Biochemist: The target is a GFA family protein from Myxococcia, possibly a single domain of it: MTMLSGGCLCGGIRYALHAPIEGMDHCHCSMCRKAHGAAFATYGRVARSGHQLDDDEGLLERYRSSDAVTRSFCRRCGANLLFEHAAMPDAVFVPIGSLDGDPGLRPEAHIFVGSKAVWYDLQDALPRHDAYPPGLAD

The binder starts as this nanobody: QVQLQESGGGLVEAGGSLRLSCLGSGLITRFEVVGWFRQAPGKEREFVASIFVKTGNTNYADSVKGRFTISRDNAKNTVYLQMSSLKPEDTAVYYCAGQIKGEQPVWGQGTQVTVSS

Predicted starting complex, target first:
Amino acid sequence: MTMLSGGCLCGGIRYALHAPIEGMDHCHCSMCRKAHGAAFATYGRVARSGHQLDDDEGLLERYRSSDAVTRSFCRRCGANLLFEHAAMPDAVFVPIGSLDGDPGLRPEAHIFVGSKAVWYDLQDALPRHDAYPPGLAD
Amino acid sequence: QVQLQESGGGLVEAGGSLRLSCLGSGLITRFEVVGWFRQAPGKEREFVASIFVKTGNTNYADSVKGRFTISRDNAKNTVYLQMSSLKPEDTAVYYCAGQIKGEQPVWGQGTQVTVSS
Repeated sequence: MTMLSGGCLCGGIRYALHAPIEGMDHCHCSMCRKAHGAAFATYGRVARSGHQLDDDEGLLERYRSSDAVTRSFCRRCGANLLFEHAAMPDAVFVPIGSLDGDPGLRPEAHIFVGSKAVWYDLQDALPRHDAYPPGLAD
Repeated sequence: QVQLQESGGGLVEAGGSLRLSCLGSGLITRFEVVGWFRQAPGKEREFVASIFVKTGNTNYADSVKGRFTISRDNAKNTVYLQMSSLKPEDTAVYYCAGQIKGEQPVWGQGTQVTVSS
């Protein structure tokens, strides 16, 4: 059992994880690239019951990026803090870059590689999936 | 080098109450979040309750909601876990843990709670 914390860039929103990160993937889908301004986004999946927000100032803003997906971010600094998918209501996905420390595990795969940025070349031996890893979204 | 020490464990009958204390060797306000975890024999350590020290925001595992209360007393440099309506299933070693931003968690050595039927 781990105890991890993280937050947004300005510090106005903090969170703690009281459940293990159940997987960590690099997502190359176009929405993740646009949301983060990056070649890919690295997410960790955590049980919703193990995710605790501390947002006294009410800075968390929600953006419904599709019928199934909500992305939450700090309205003051713009940092993305949560990805939620309606088909997985008992899980939340945390951008791993928002953790303050080492989660103790490493990315396991590249997903949605069919949408990979053409200007970024994969250099590692991690598995590559055109969509979600087998078993995750099924 | 902040250290945490649990106390208040013991033997109690089902339906009874205990208060656990988590005392910091340095200022507990150096922690961003303090939590209680427990480990029953042959089981994984599980989350019980947590508190963000600055704001007082609390969270509880479903199995203890309504029966346990976490609180802090900054003047006494202590975080408490008030346990009531105890069940035999609550029998475990209880650990407190604290997180300083950007550091590895600090764990106490644990205190035994035994709930007899």

Where does it sit?

Structural biologist: Against target strands carrying Arg14 to Ala16 and Gln52 to Asp54, along with the N-terminal segment around Met3 and loops bearing His18, Asp56 and Asp100. All structures and effects on binding here are computed, not measured. Numbering is sequential along each chain, not an antibody scheme.

Biochemist: The first step is G35L in CDR1, where the binder's glycine only grazes target Met3. What happens?

Structural biologist: It scores level with the start, which remains the reference, our best design so far. Leucine reaches target Met3 and His18, but binder Ser50 loses its hydrogen bond to His18, so gains and losses may cancel.

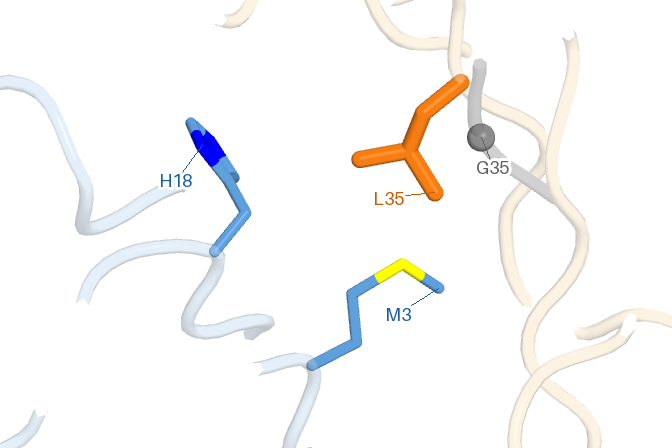
G35L beside target Met3 and His18, with the old side chain gray, the new one orange and target residues blue. Dashes in these pictures mark polar contacts in a single prediction; the description keeps to bonds found in a majority of the models.

Biochemist: And Q99A in CDR3? The glutamine rests against target Met3.

Structural biologist: That scores above the reference and replaces it. Alanine contacts both Met3 and Leu4 of the target, suggesting that a small nonpolar group suits this hydrophobic spot.

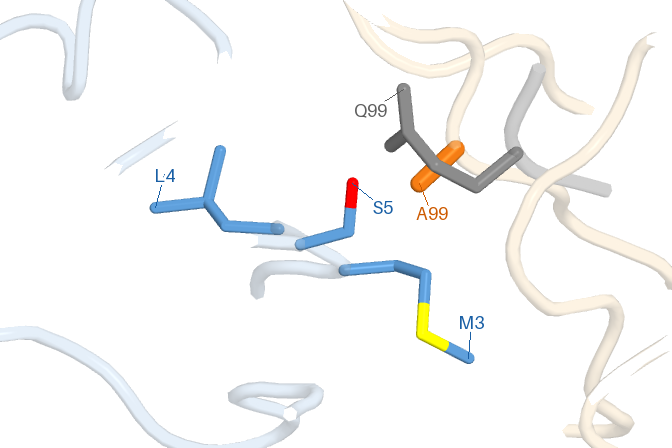
Q99A with target Met3, Leu4 and Ser5.

Biochemist: Next come T55S and G102N. In CDR2, Thr55 hydrogen-bonds to target Asp54 and touches Asp56; in CDR3, Gly102 has a backbone hydrogen bond with target Asp100.

Structural biologist: The pair scores above the reference, and both are carried forward. The hydrogen bonds persist, while serine sheds threonine's packing. The contacts don't explain the gain, and neither mutation can be credited alone.

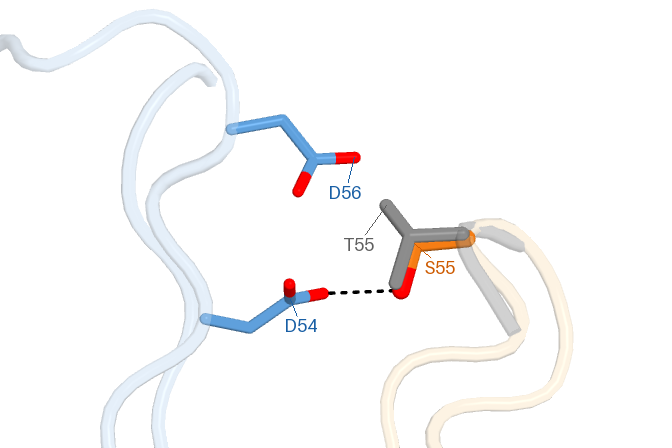
T55S with target Asp54 and Asp56.

Biochemist: What about A99S, adding a hydroxyl where alanine meets target Met3 and Leu4?

Structural biologist: It scores below the reference. Serine keeps those contacts and hydrogen-bonds to target Ser5, but that may not repay the cost of stripping water from a polar group.

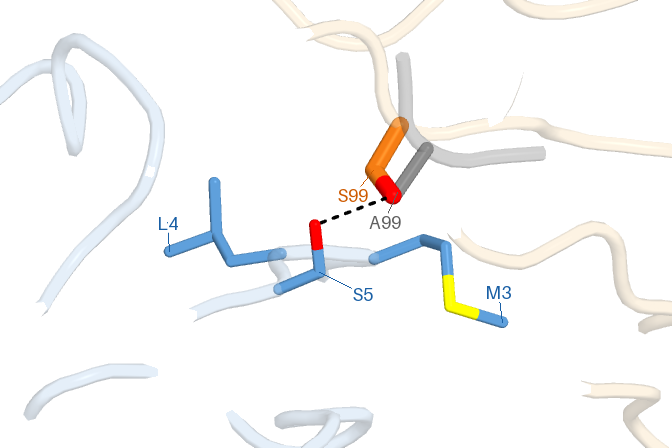
A99S with target Met3, Leu4 and Ser5.

Biochemist: Now F52N with P105I. Phe52 in CDR2 lies across target residues 14 to 16 and 52 to 54, and Pro105 in CDR3 touches target Leu4.

Structural biologist: This falls far below the reference, and the binder can't be placed reliably. Losing the ring that spans both strands is a plausible cause, though the proline changes too.

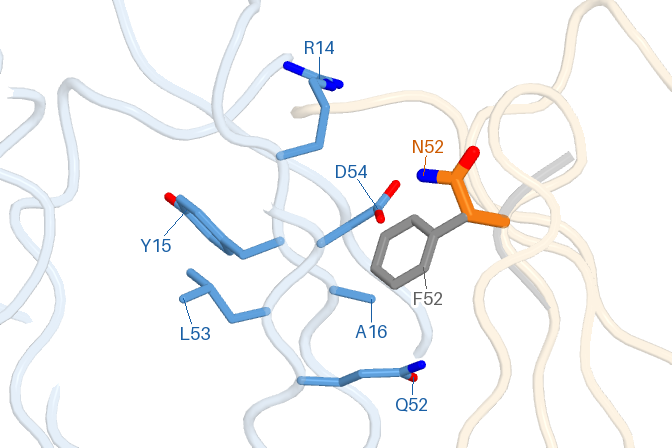
F52N laid onto the earlier pose, with target Arg14 to Ala16 and Gln52 to Asp54.

Biochemist: And P105A alone, at that contact with target Leu4?

Structural biologist: It comes in below the reference. Alanine only brushes target Met3, and binder Asn102 loses its backbone bond to target Asp100. Proline's rigidity may help shape CDR3.

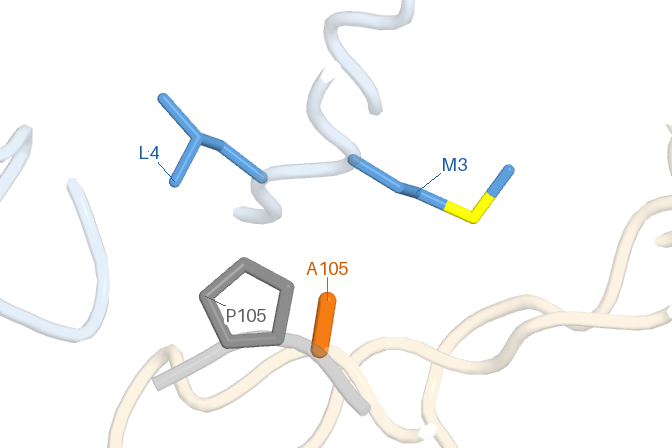
P105A with target Met3 and Leu4.

Biochemist: How do S55Y and T58L fare in CDR2? The serine bonds to target Asp54, and the threonine hardly reaches target Gln52.

Structural biologist: Far below the reference. Tyrosine lies against target Asp54 and Asp56 and bonds to Glu57, while leucine finds no stable partner. The lost Asp54 hydrogen bond may matter, but either mutation could be responsible.

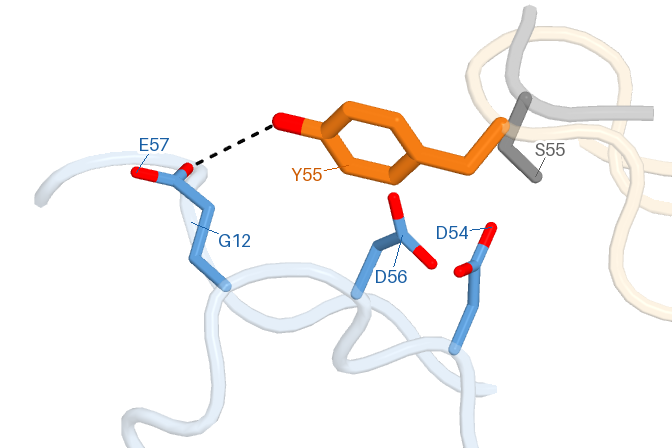
S55Y with target Gly12, Asp54, Asp56 and Glu57.

Biochemist: What of V33K? This CDR1 valine sits against target Met3 and Ala16.

Structural biologist: The design scores far below the reference, with no dependable pose. A long, charged side chain probably fits poorly between those nonpolar neighbours.

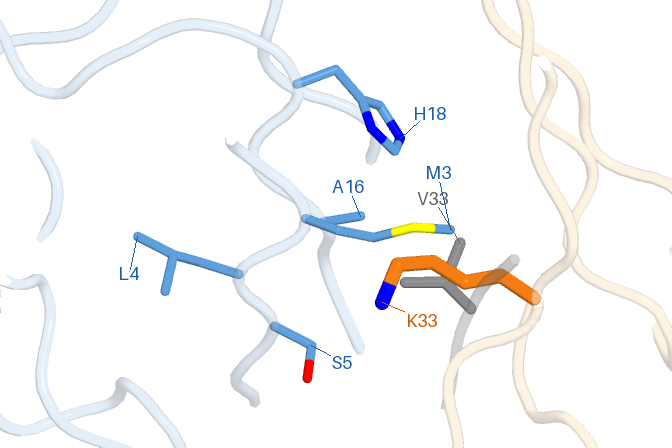
V33K with target Met3, Leu4, Ser5, Ala16 and His18.

Biochemist: The next step combines G35L, K101R and E103G. Binder Gly35 grazes target Met3. In CDR3, Lys101 touches target Asp100 near Arg14, and Glu103 has no steady contact.

Structural biologist: Together they score below the reference. Leucine again meets target Met3 and His18, arginine keeps a positive charge near target Arg14, and glycine makes no lasting contact. Binder Val33 loses target Met3, and binder Asn57 its bond to target Asp56, which might outweigh the added packing.

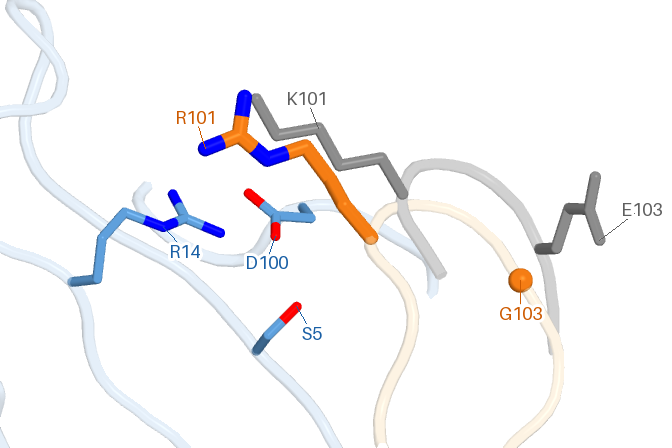
K101R and E103G with target Ser5, Arg14 and Asp100.

Biochemist: And G35W with S55Y, replacing the glycine near target Met3 and the serine bonded to target Asp54?

Structural biologist: They land far below the reference. Tryptophan contacts target Met3 and His18, while tyrosine touches target Asp56 without the Asp54 bond. Binder Val33 and Asn57 suffer the same losses as in the previous step, so bulk may be displacing useful contacts.

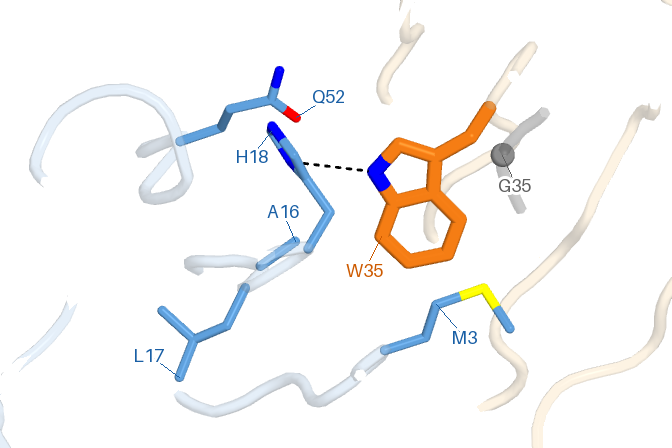
G35W with target Met3, Ala16, Leu17, His18 and Gln52.

Biochemist: Then F52N with A97Y? The phenylalanine covers the two target strands, and CDR3's Ala97 just reaches target Met3.

Structural biologist: That scores far below the reference, with no trustworthy placement. Suspicion again falls on the missing ring, although the added tyrosine could also interfere.

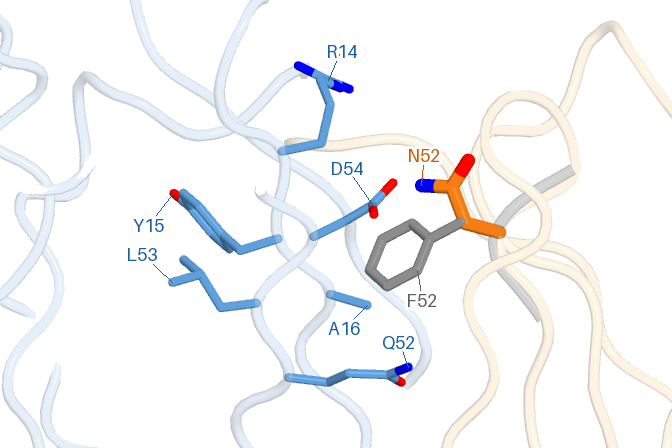
F52N overlaid on the earlier pose, with target Arg14 to Ala16 and Gln52 to Asp54.

Biochemist: What about N57G and G98S? Asn57 in CDR2 hydrogen-bonds to target Asp54 and Asp56, while Gly98 in CDR3 skims target Met3.

Structural biologist: The result is below the reference. The new glycine loses both bonds, and serine still only skims Met3. The missing bonds offer the simplest explanation, though their effect isn't isolated.

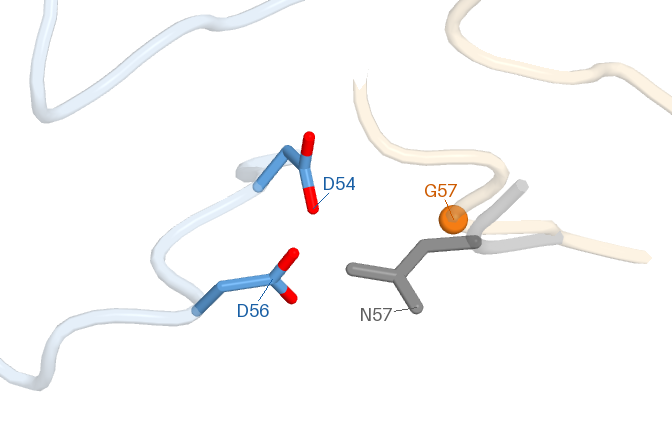
N57G with target Asp54 and Asp56.

Biochemist: And F52I with G98R, changing the ring on the target strands and that glycine by target Met3?

Structural biologist: Far below the reference, with the pose uncertain. Branched isoleucine may be a poor substitute for a flat ring, or arginine may lack room.

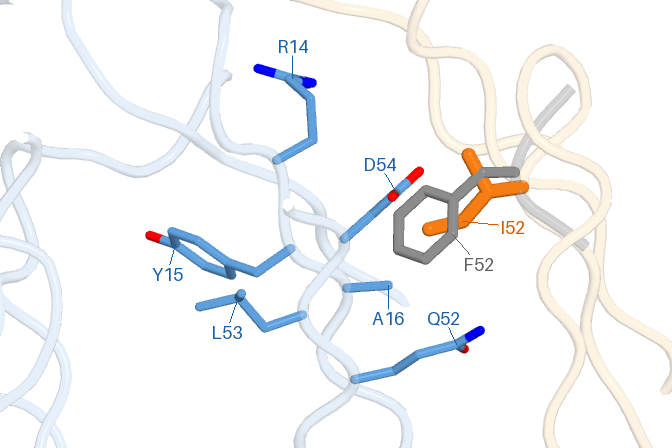
F52I laid onto the earlier pose, with target Arg14 to Ala16 and Gln52 to Asp54.

Biochemist: Now E32D, G98L and N102M. In CDR1, Glu32 touches target Ser5 and forms a salt bridge with Arg14. Binder Gly98 skims target Met3, and binder Asn102 bonds to the backbone of target Asp100.

Structural biologist: These score far below the reference. Aspartate keeps the salt bridge and bonds to Ser5, leucine has no steady contact, and methionine loses the backbone bond. Binder Gln104 gains a bond to target Asp102, so CDR3 may have shifted unfavorably.

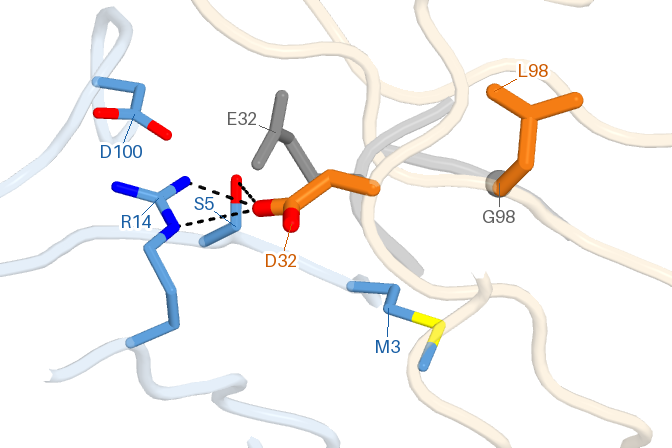
E32D and G98L with target Met3, Ser5, Arg14 and Asp100.

Biochemist: How about G35L with A99F? The glycine lies near target Met3, and the alanine contacts target Met3 and Leu4.

Structural biologist: This pair scores below the reference. Leucine reaches target Met3 and His18, and phenylalanine adds target Ser5, but binder Val33 loses both its partners. Crowding is a likely reason.

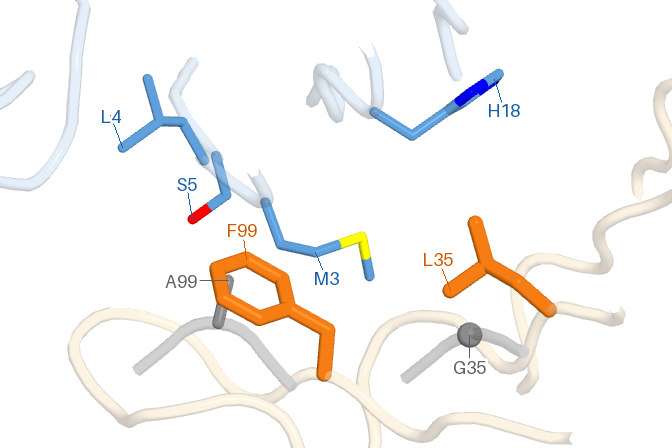
A99F and G35L with target Met3, Leu4, Ser5 and His18.

Biochemist: And F52M with G98Q, again at the ring across the target strands and the glycine near target Met3?

Structural biologist: They score far below the reference. Methionine retains most of the ring's partners, glutamine hardly touches Met3, and binder Asn102 loses its backbone bond. A flexible chain may pack less well than a ring, or glutamine may disturb CDR3.

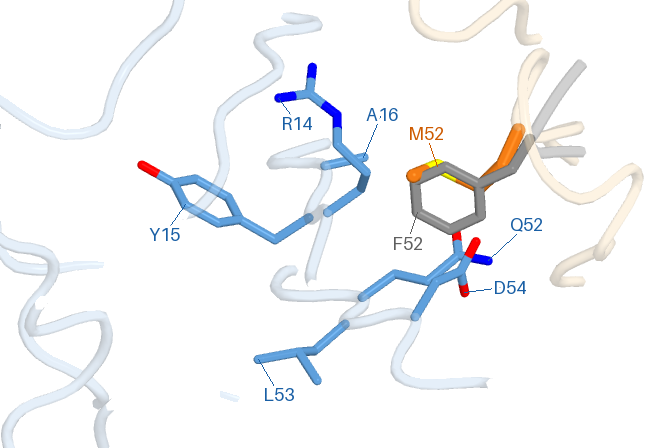
F52M with target Arg14 to Ala16 and Gln52 to Asp54.

Biochemist: What about K101Q, E103G and Q104A in CDR3? The lysine touches target Asp100 near Arg14, the glutamate has no steady partner, and the glutamine brushes target Asp102.

Structural biologist: The trio scores above the reference and is kept. Binder Gln101 hydrogen-bonds to target Asp100, binder Gly103 pairs backbones with target Asp102, and alanine still just brushes that residue. The new bonds and relief of repulsion from target Arg14 probably help, but their shares can't be separated.

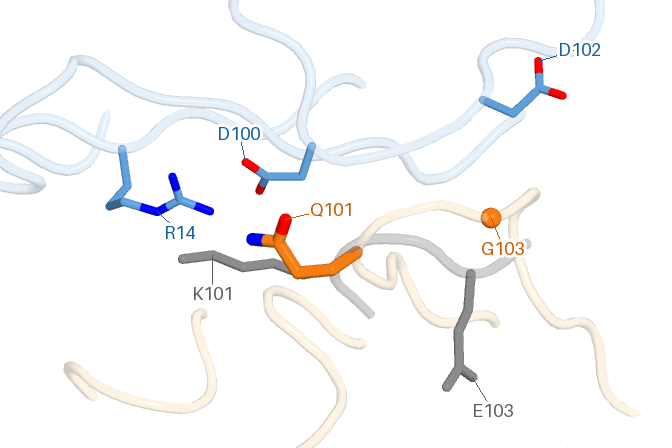
K101Q and E103G with target Arg14, Asp100 and Asp102.

Biochemist: Which design is best overall?

Structural biologist: That one, carrying T55S, Q99A, K101Q, G102N, E103G and Q104A. It scores far above the start, with a confidently predicted interface: QVQLQESGGGLVEAGGSLRLSCLGSGLITRFEVVGWFRQAPGKEREFVASIFVKSGNTNYADSVKGRFTISRDNAKNTVYLQMSSLKPEDTAVYYCAGAIQNGAPVWGQGTQVTVSS

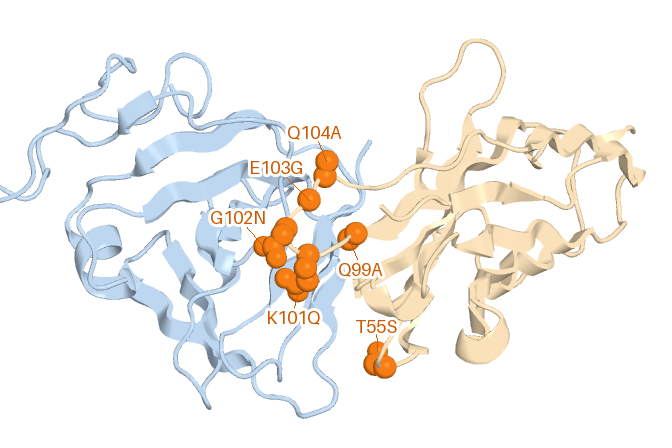
The final complex, with the target pale blue, the binder pale orange and side chains that differ from the start as orange spheres.

Biochemist: So what does this target want from a binder?

Structural biologist: The predictions favor compact nonpolar side chains against target Met3 and Leu4, supplied by binder Val33, Ala99 and Pro105, each supported by single mutations. The remaining evidence comes from combinations. It favors the binder's aromatic Phe52 across the strands, with small hydrogen-bond donors, Ser55 and Asn57, facing the target's aspartates. The best design also keeps binder Glu32 paired with target Arg14, a neutral polar residue at binder position 101, and CDR3 backbone bonds to target Asp100 and Asp102.

On the binder, the predictions argue against lysine at 33 and polarity at 99 and, less directly, against bulk at 55 or 99 and replacing Phe52 or Gly98. Filling position 35 adds contacts without any predicted gain, so more contact alone doesn't make a better design.